Swapping residues in an antibody against PilL

The target is the type IV pilus assembly protein PilL of Desulfofervidus auxilii: MRKRWLCLTFIGIMLFFLTHTGFTHGHYYFNGKVNAISKGYINVSGKDFYITQDCRVAIHKKVNGAFFENPASLRDIKIGDWVTVKVIGNLVTEILIERYKR

The starting binder is an antibody Fv: VH: EVQLLESGGGLVQPGGSLRLSCAASGFTFSDYDMSWVRQAPGKGLELVSDILSKKKAGATYYSDSVKDRFTISRDDSKNTLYLQMNSLRAEDTAVYYCTVSRDDAMAYWGQGTLVTVSS VL: DIQLTQSPSSLSASVGDRVTITCRASQSLDTLPIINLHWYQQKPGKAPKLLIYRVSNLQSGVPSRFSGSGSGTDFTLTISSLQPEDFATYYCQHTEVIWSTFGGGTKVEIK

Folding the sequences together gives this model.
């Protein structure tokens, strides 16, 4: 319990400085339409994101009324796809391609 | 005129460390993605590491063979690219090239610096 | 990851010959609007030099006898009339969103 609180205190201090420079702690999700994708970069509904090396990609499908999440790669992303990105700071660590919406 | 000059190569024992430098001129350094590419004697080209432009938050990528041993960095104020190589192995023996990318192609290459890892 | 297989691994040709080198990708490269498939020339003891970027675009200062084409998984570099200075090793390379791969190379030698 004490070790966890010490870690949270250090993380809290770093997050405070990062939010003053435009960074945030933890993660949030953002979804939208892919407008562009290139080396290290994706634009989702007009917002720019930067892709980490270990970024996980998956496809959300609906088959016979059931949802499935299948492993995928960055090459499976097409312009116009609807995606949900997991964002930590200004970096994308996960991209979920929503193929059941289109 | 774009110029790239690598330095810091040499002979080192397994487990040793080296730091490569690439001095750059003739372009706005911070605007471009840069890479280290190596070529073992008599072999093909292998991408070692990327460091992306300032616009792309300086993101770094590594080959699996060097991940956690090598660290790419750049100093945009000195127009210099670096490669810190730790825990060197015999298979790291190669000529190391500094490259600048334009249109996602490696448009300009340095002359290379030789790293030899031998006991 | 995408693997690039070049063929042939080596060839012998005479000055004036038409030379064609093939690069085959393990998966189609047409999934993005821009195909980042590039060609480089390397002479012995020298650094590689960009010839062709994005399939068919000639890099500045490269002679017009060099051309590139292809789509899907199959790409070619063509030298329309081989010159003495063209004896070298040629590499294809693909740039993905996170990583880049090189082909194994094609050595062009004097017959």

The site includes PilL's I37 to G40 and Y50 to D54, which run through strands and loops, along with helix residues L74 and R75 and nearby I77, I79, N90 and L91. At the start, VH D50 forms a salt bridge with PilL K39, and VH K67 forms another with PilL D54.

All structures here are computed, and every effect on binding is judged from a model's assessment of the interface, with nothing measured. Antibody residues are marked VH or VL and numbered sequentially along each chain. Each mutant is built on and compared with the reference, the best design so far.

What does VL T31M + I98S do to the starting design?

Prediction: A large loss. VL I98 rests against PilL I51, Q53 and L74 and makes a backbone hydrogen bond to K39, while VL T31 only grazes the target. The mutant cannot be placed reliably. Losing isoleucine's nonpolar bulk is a plausible cause, but the two swaps cannot be separated.

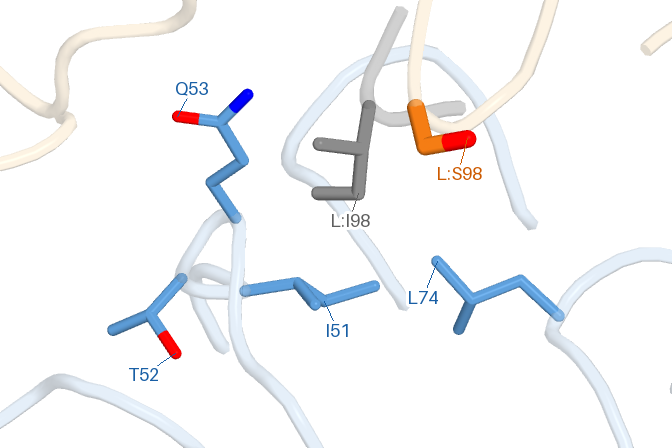
VL I98S, with the old side chain in gray, the new one in orange, and PilL I51, T52, Q53 and L74 in blue. Dashes in these pictures mark polar contacts in a single prediction; the discussion ignores those that don't recur across predictions.

How does VL E96D fare?

Prediction: It ranks higher and becomes the reference. Aspartate keeps the salt bridge to PilL R75 and also packs against that arginine. Being one carbon shorter, it may allow a closer fit with the same charge.

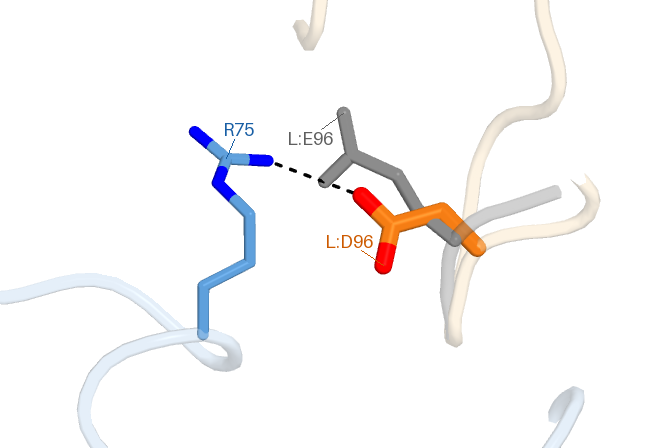
VL E96D beside PilL R75.

What follows from VL P33L?

Prediction: The modelled affinity is lower. Proline lies against PilL I79, whereas leucine finds no lasting contact. VL I98 also loses its hydrogen bond to PilL K39 and its packing on I51, suggesting that the disturbance spreads between loops.

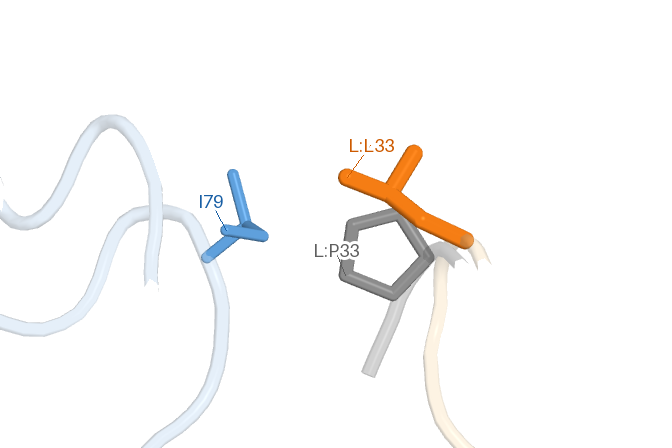
VL P33L near PilL I79.

What about VL V97H?

Prediction: The swap is expected to be very damaging. Valine nestles among PilL I37, S38 and L74, and its backbone hydrogen-bonds to that of G40. With histidine, no convincing complex emerges, perhaps because a larger, polar ring fits this mostly nonpolar patch poorly.

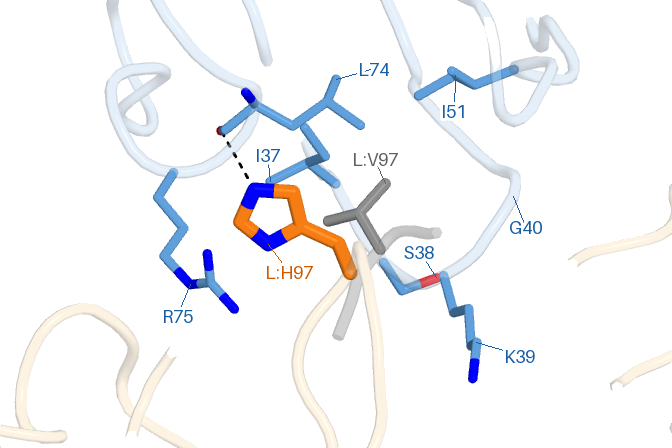
VL V97H among PilL I37, S38, G40 and L74.

How does VH L52S + VL T95S compare?

Prediction: It ranks far lower. Both original side chains press against PilL K39, and the mutant has no dependable binding arrangement. Two small serines may leave the lysine's long hydrocarbon stem uncovered, though either swap could be responsible.

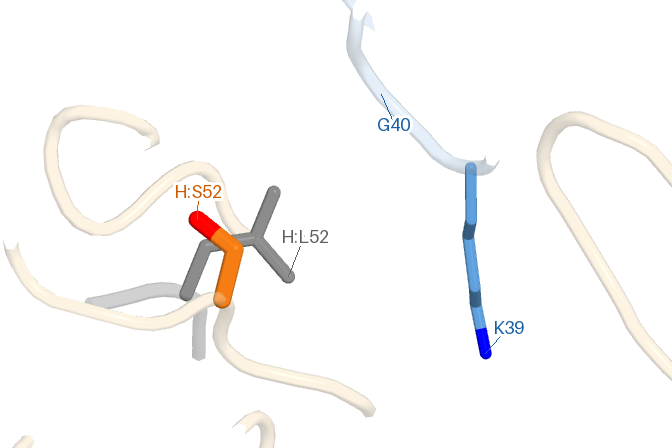
VH L52S with PilL K39 and G40.

What is the effect of VL D96S?

Prediction: Computed affinity is much lower. Aspartate both packs and pairs its charge with PilL R75. Neutral serine cannot form that salt bridge, which probably explains why the antibody's placement becomes uncertain.

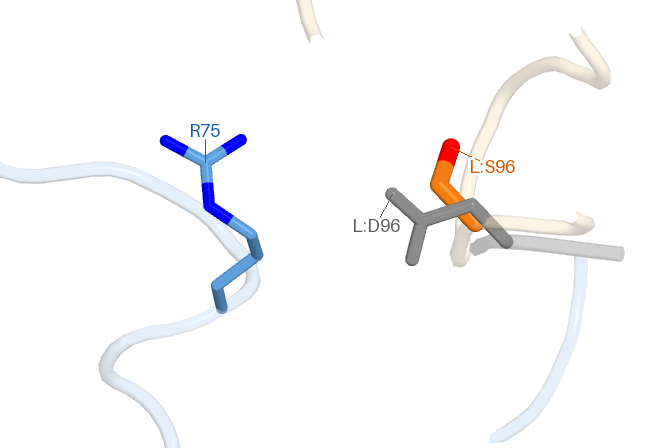
VL D96S next to PilL R75.

Where does VL P33V rank?

Prediction: Far below the reference. Valine only brushes PilL I79, where proline packs. VH D50 gains packing on PilL K39, but VH Y61 loses it, and VL Q27 loses its hydrogen bond to PilL R75. Since leucine also falls short, proline's hold on loop shape may matter more than nonpolar character alone.

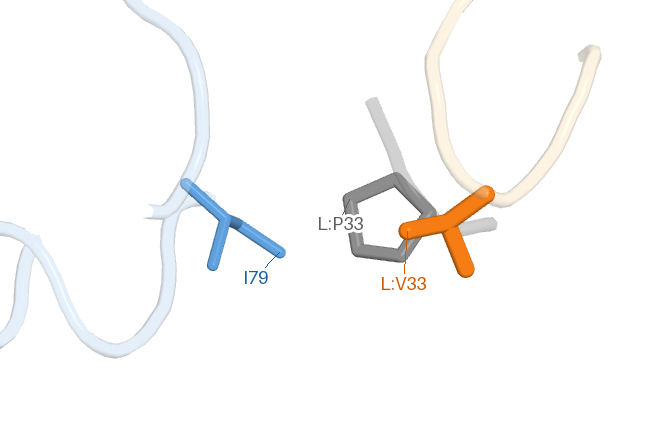
VL P33V beside PilL I79.

What happens with VH M106F + VL W99Y?

Prediction: The pair is expected to be beneficial, and both swaps enter the reference. Neither residue at VH 106 contacts the target steadily, and either ring at VL 99 only skims PilL Q53. Elsewhere, VH D50 gains packing on PilL K39 and VH Y61 on PilL G40. The effect looks indirect, and neither swap can be credited alone.

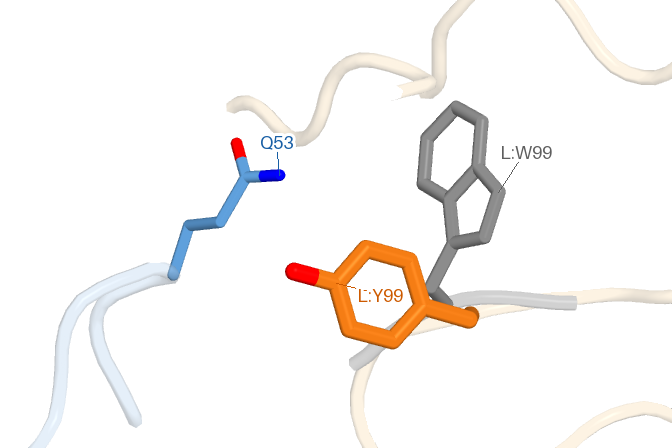
VL W99Y near PilL Q53.

How does the design respond to VH K56A?

Prediction: With a large modelled loss. The lysine hydrogen-bonds to the backbone of PilL K39 and lies along Y50. Alanine has neither the polar tip nor the reach, a likely reason that no reliable complex is found.

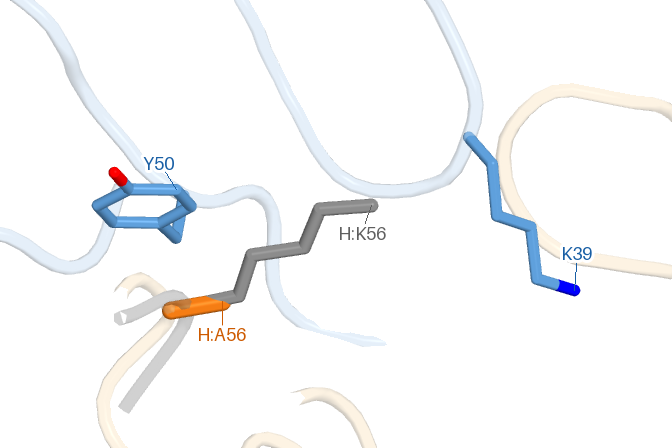
VH K56A with PilL K39 and Y50.

What does VH L52H do?

Prediction: It is expected to be strongly deleterious. Leucine packs against PilL K39, while the histidine mutant has no well-defined position on the target. This single swap shows that the position is sensitive in itself, possibly because the lysine's stem needs an aliphatic neighbour.

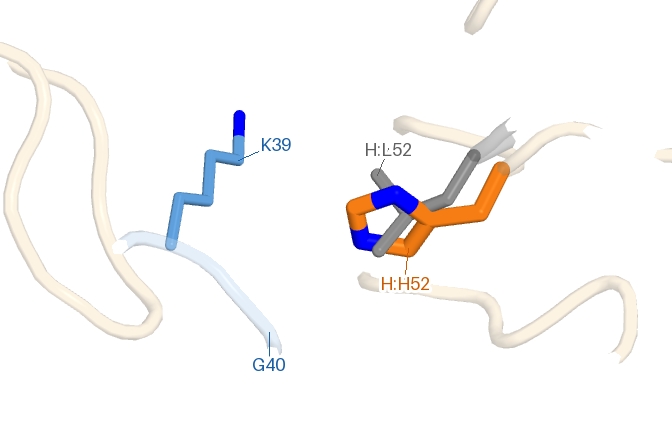
VH L52H beside PilL K39 and G40.

And VH D104R?

Prediction: This mutant ranks much lower. Aspartate makes only glancing contact with PilL S38 and K39, yet with arginine the model finds no trustworthy fit. A bulky positive group near K39 could cause repulsion or crowding.

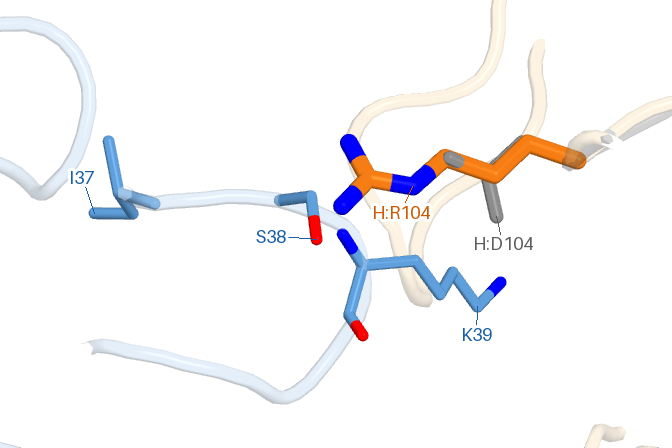
VH D104R laid onto the earlier design's pose, near PilL I37, S38 and K39.

What comes of VL I98L?

Prediction: A steep fall in computed affinity. Isoleucine touches PilL I51, Q53 and L74, and leucine keeps only L74. VH Y61 picks up PilL T52, but VH K56 loses its hydrogen bond to PilL K39 and VH K67 its salt bridge to PilL D54. The two side chains are isomers, so the position of the branch appears to matter.

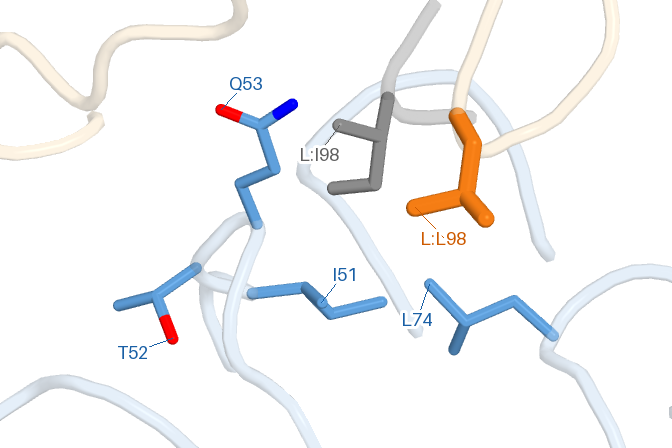
VL I98L among PilL I51, T52, Q53 and L74.

How does VL Y99D turn out?

Prediction: It is modelled as highly damaging. Tyrosine scarcely reaches PilL Q53, so direct contacts do not explain why the mutant cannot be placed with confidence. Tryptophan and tyrosine are both accommodated here, hinting that an aromatic ring supports the loop.

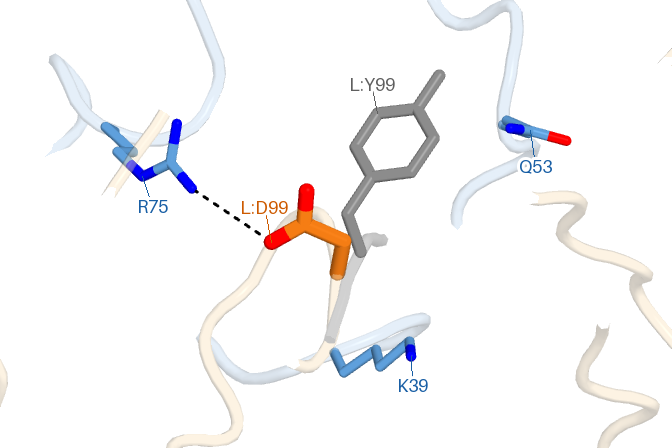
VL Y99D with PilL K39, Q53 and R75.

What changes with VH A57E?

Prediction: The expected affinity is higher, and this mutant becomes the reference. Alanine lies at the fringe of PilL N90 and L91, whereas glutamate packs against L91. No new salt bridge appears, so length may count for more than charge.

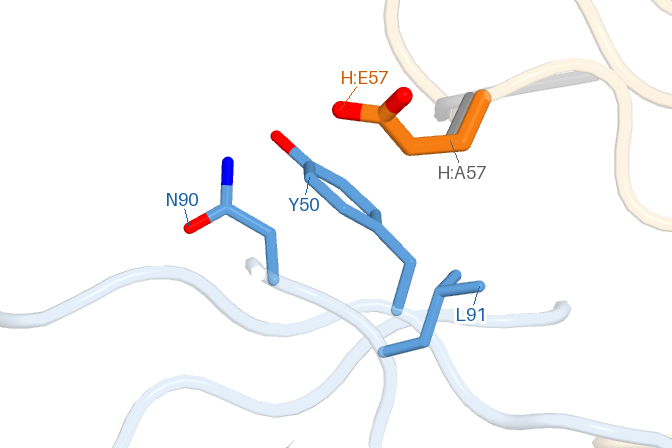
VH A57E near PilL Y50, N90 and L91.

What does VH E57A + VL D96E, which restores two starting residues, do?

Prediction: It ranks far lower. Alanine gives up the packing on PilL L91. Glutamate at VL 96 retains both packing and salt bridge with PilL R75, but VL T31 loses its hydrogen bond to that arginine, while VH K55 gains a backbone hydrogen bond to PilL Y50. The result agrees with the earlier single swaps, though each reversal's share is unknown.

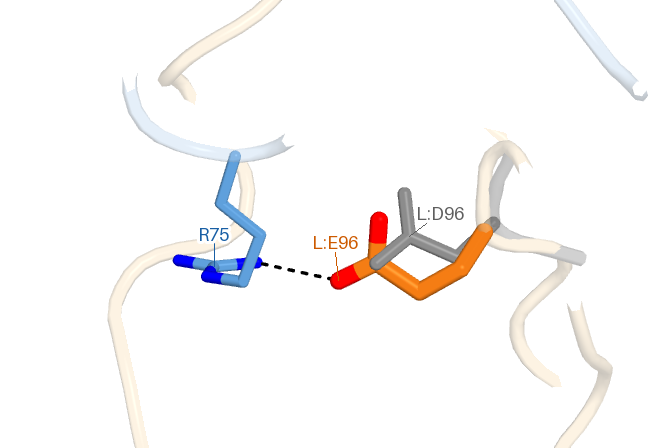
VL D96E beside PilL R75.

How does VH L52N + VL T95S fare?

Prediction: A large computed loss. Leucine and threonine both flank PilL K39, and without them no credible complex forms. Every polar replacement tried at VH 52 accompanies a loss, but VL T95S is never tested alone, so its own effect stays open.

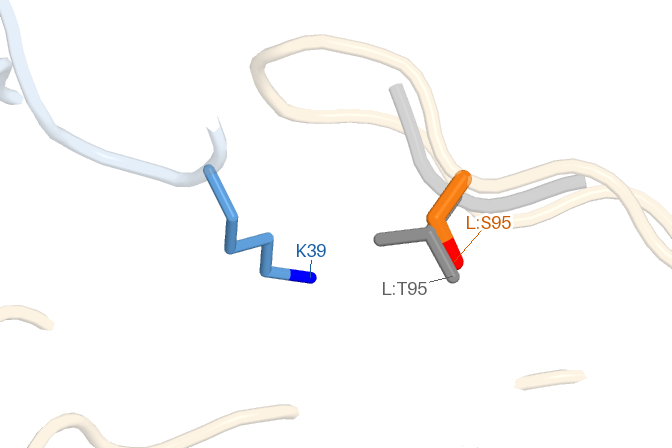
VL T95S laid onto the earlier design's pose, beside PilL K39.

The best design carries VH A57E + M106F and VL E96D + W99Y. It ranks far higher than the start, and its interface is predicted with moderate confidence.

Its sequence is: VH: EVQLLESGGGLVQPGGSLRLSCAASGFTFSDYDMSWVRQAPGKGLELVSDILSKKKEGATYYSDSVKDRFTISRDDSKNTLYLQMNSLRAEDTAVYYCTVSRDDAFAYWGQGTLVTVSS VL: DIQLTQSPSSLSASVGDRVTITCRASQSLDTLPIINLHWYQQKPGKAPKLLIYRVSNLQSGVPSRFSGSGSGTDFTLTISSLQPEDFATYYCQHTDVIYSTFGGGTKVEIK

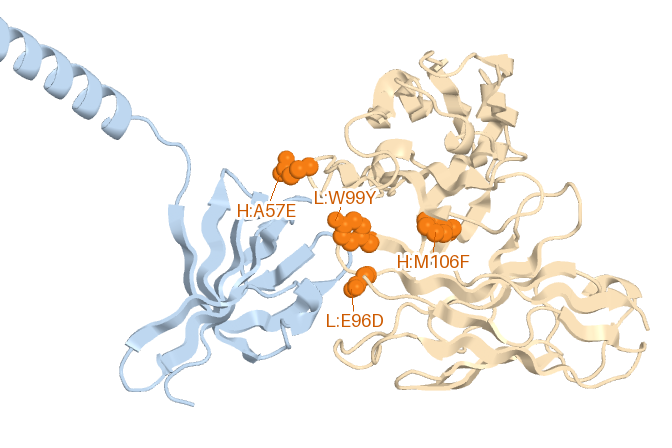
The whole final complex, with PilL in pale blue, the antibody in pale orange, and side chains that differ from the start as orange spheres.

The predictions favor a binder that surrounds two positive residues of PilL. Target K39 takes a salt bridge from VH D50, packing from VH L52, VH Y61 and VL T95, and a hydrogen bond to its backbone from the long VH K56. Target R75 prefers an acid at VL 96, aspartate over glutamate, with hydrogen bonds from VL Q27, S28 and T31.

PilL's nonpolar surface at I37, I51, L74 and I79 is best matched by particular shapes: valine at VL 97, isoleucine at VL 98 and proline at VL 33. The predictions also favor glutamate at VH 57, reaching PilL L91, and an aromatic ring at VL 99. They argue against polar residues at VH 52, trimming VH K56, removing the charge at VL 96, placing arginine at VH 104, and assuming that one nonpolar side chain can stand in for another.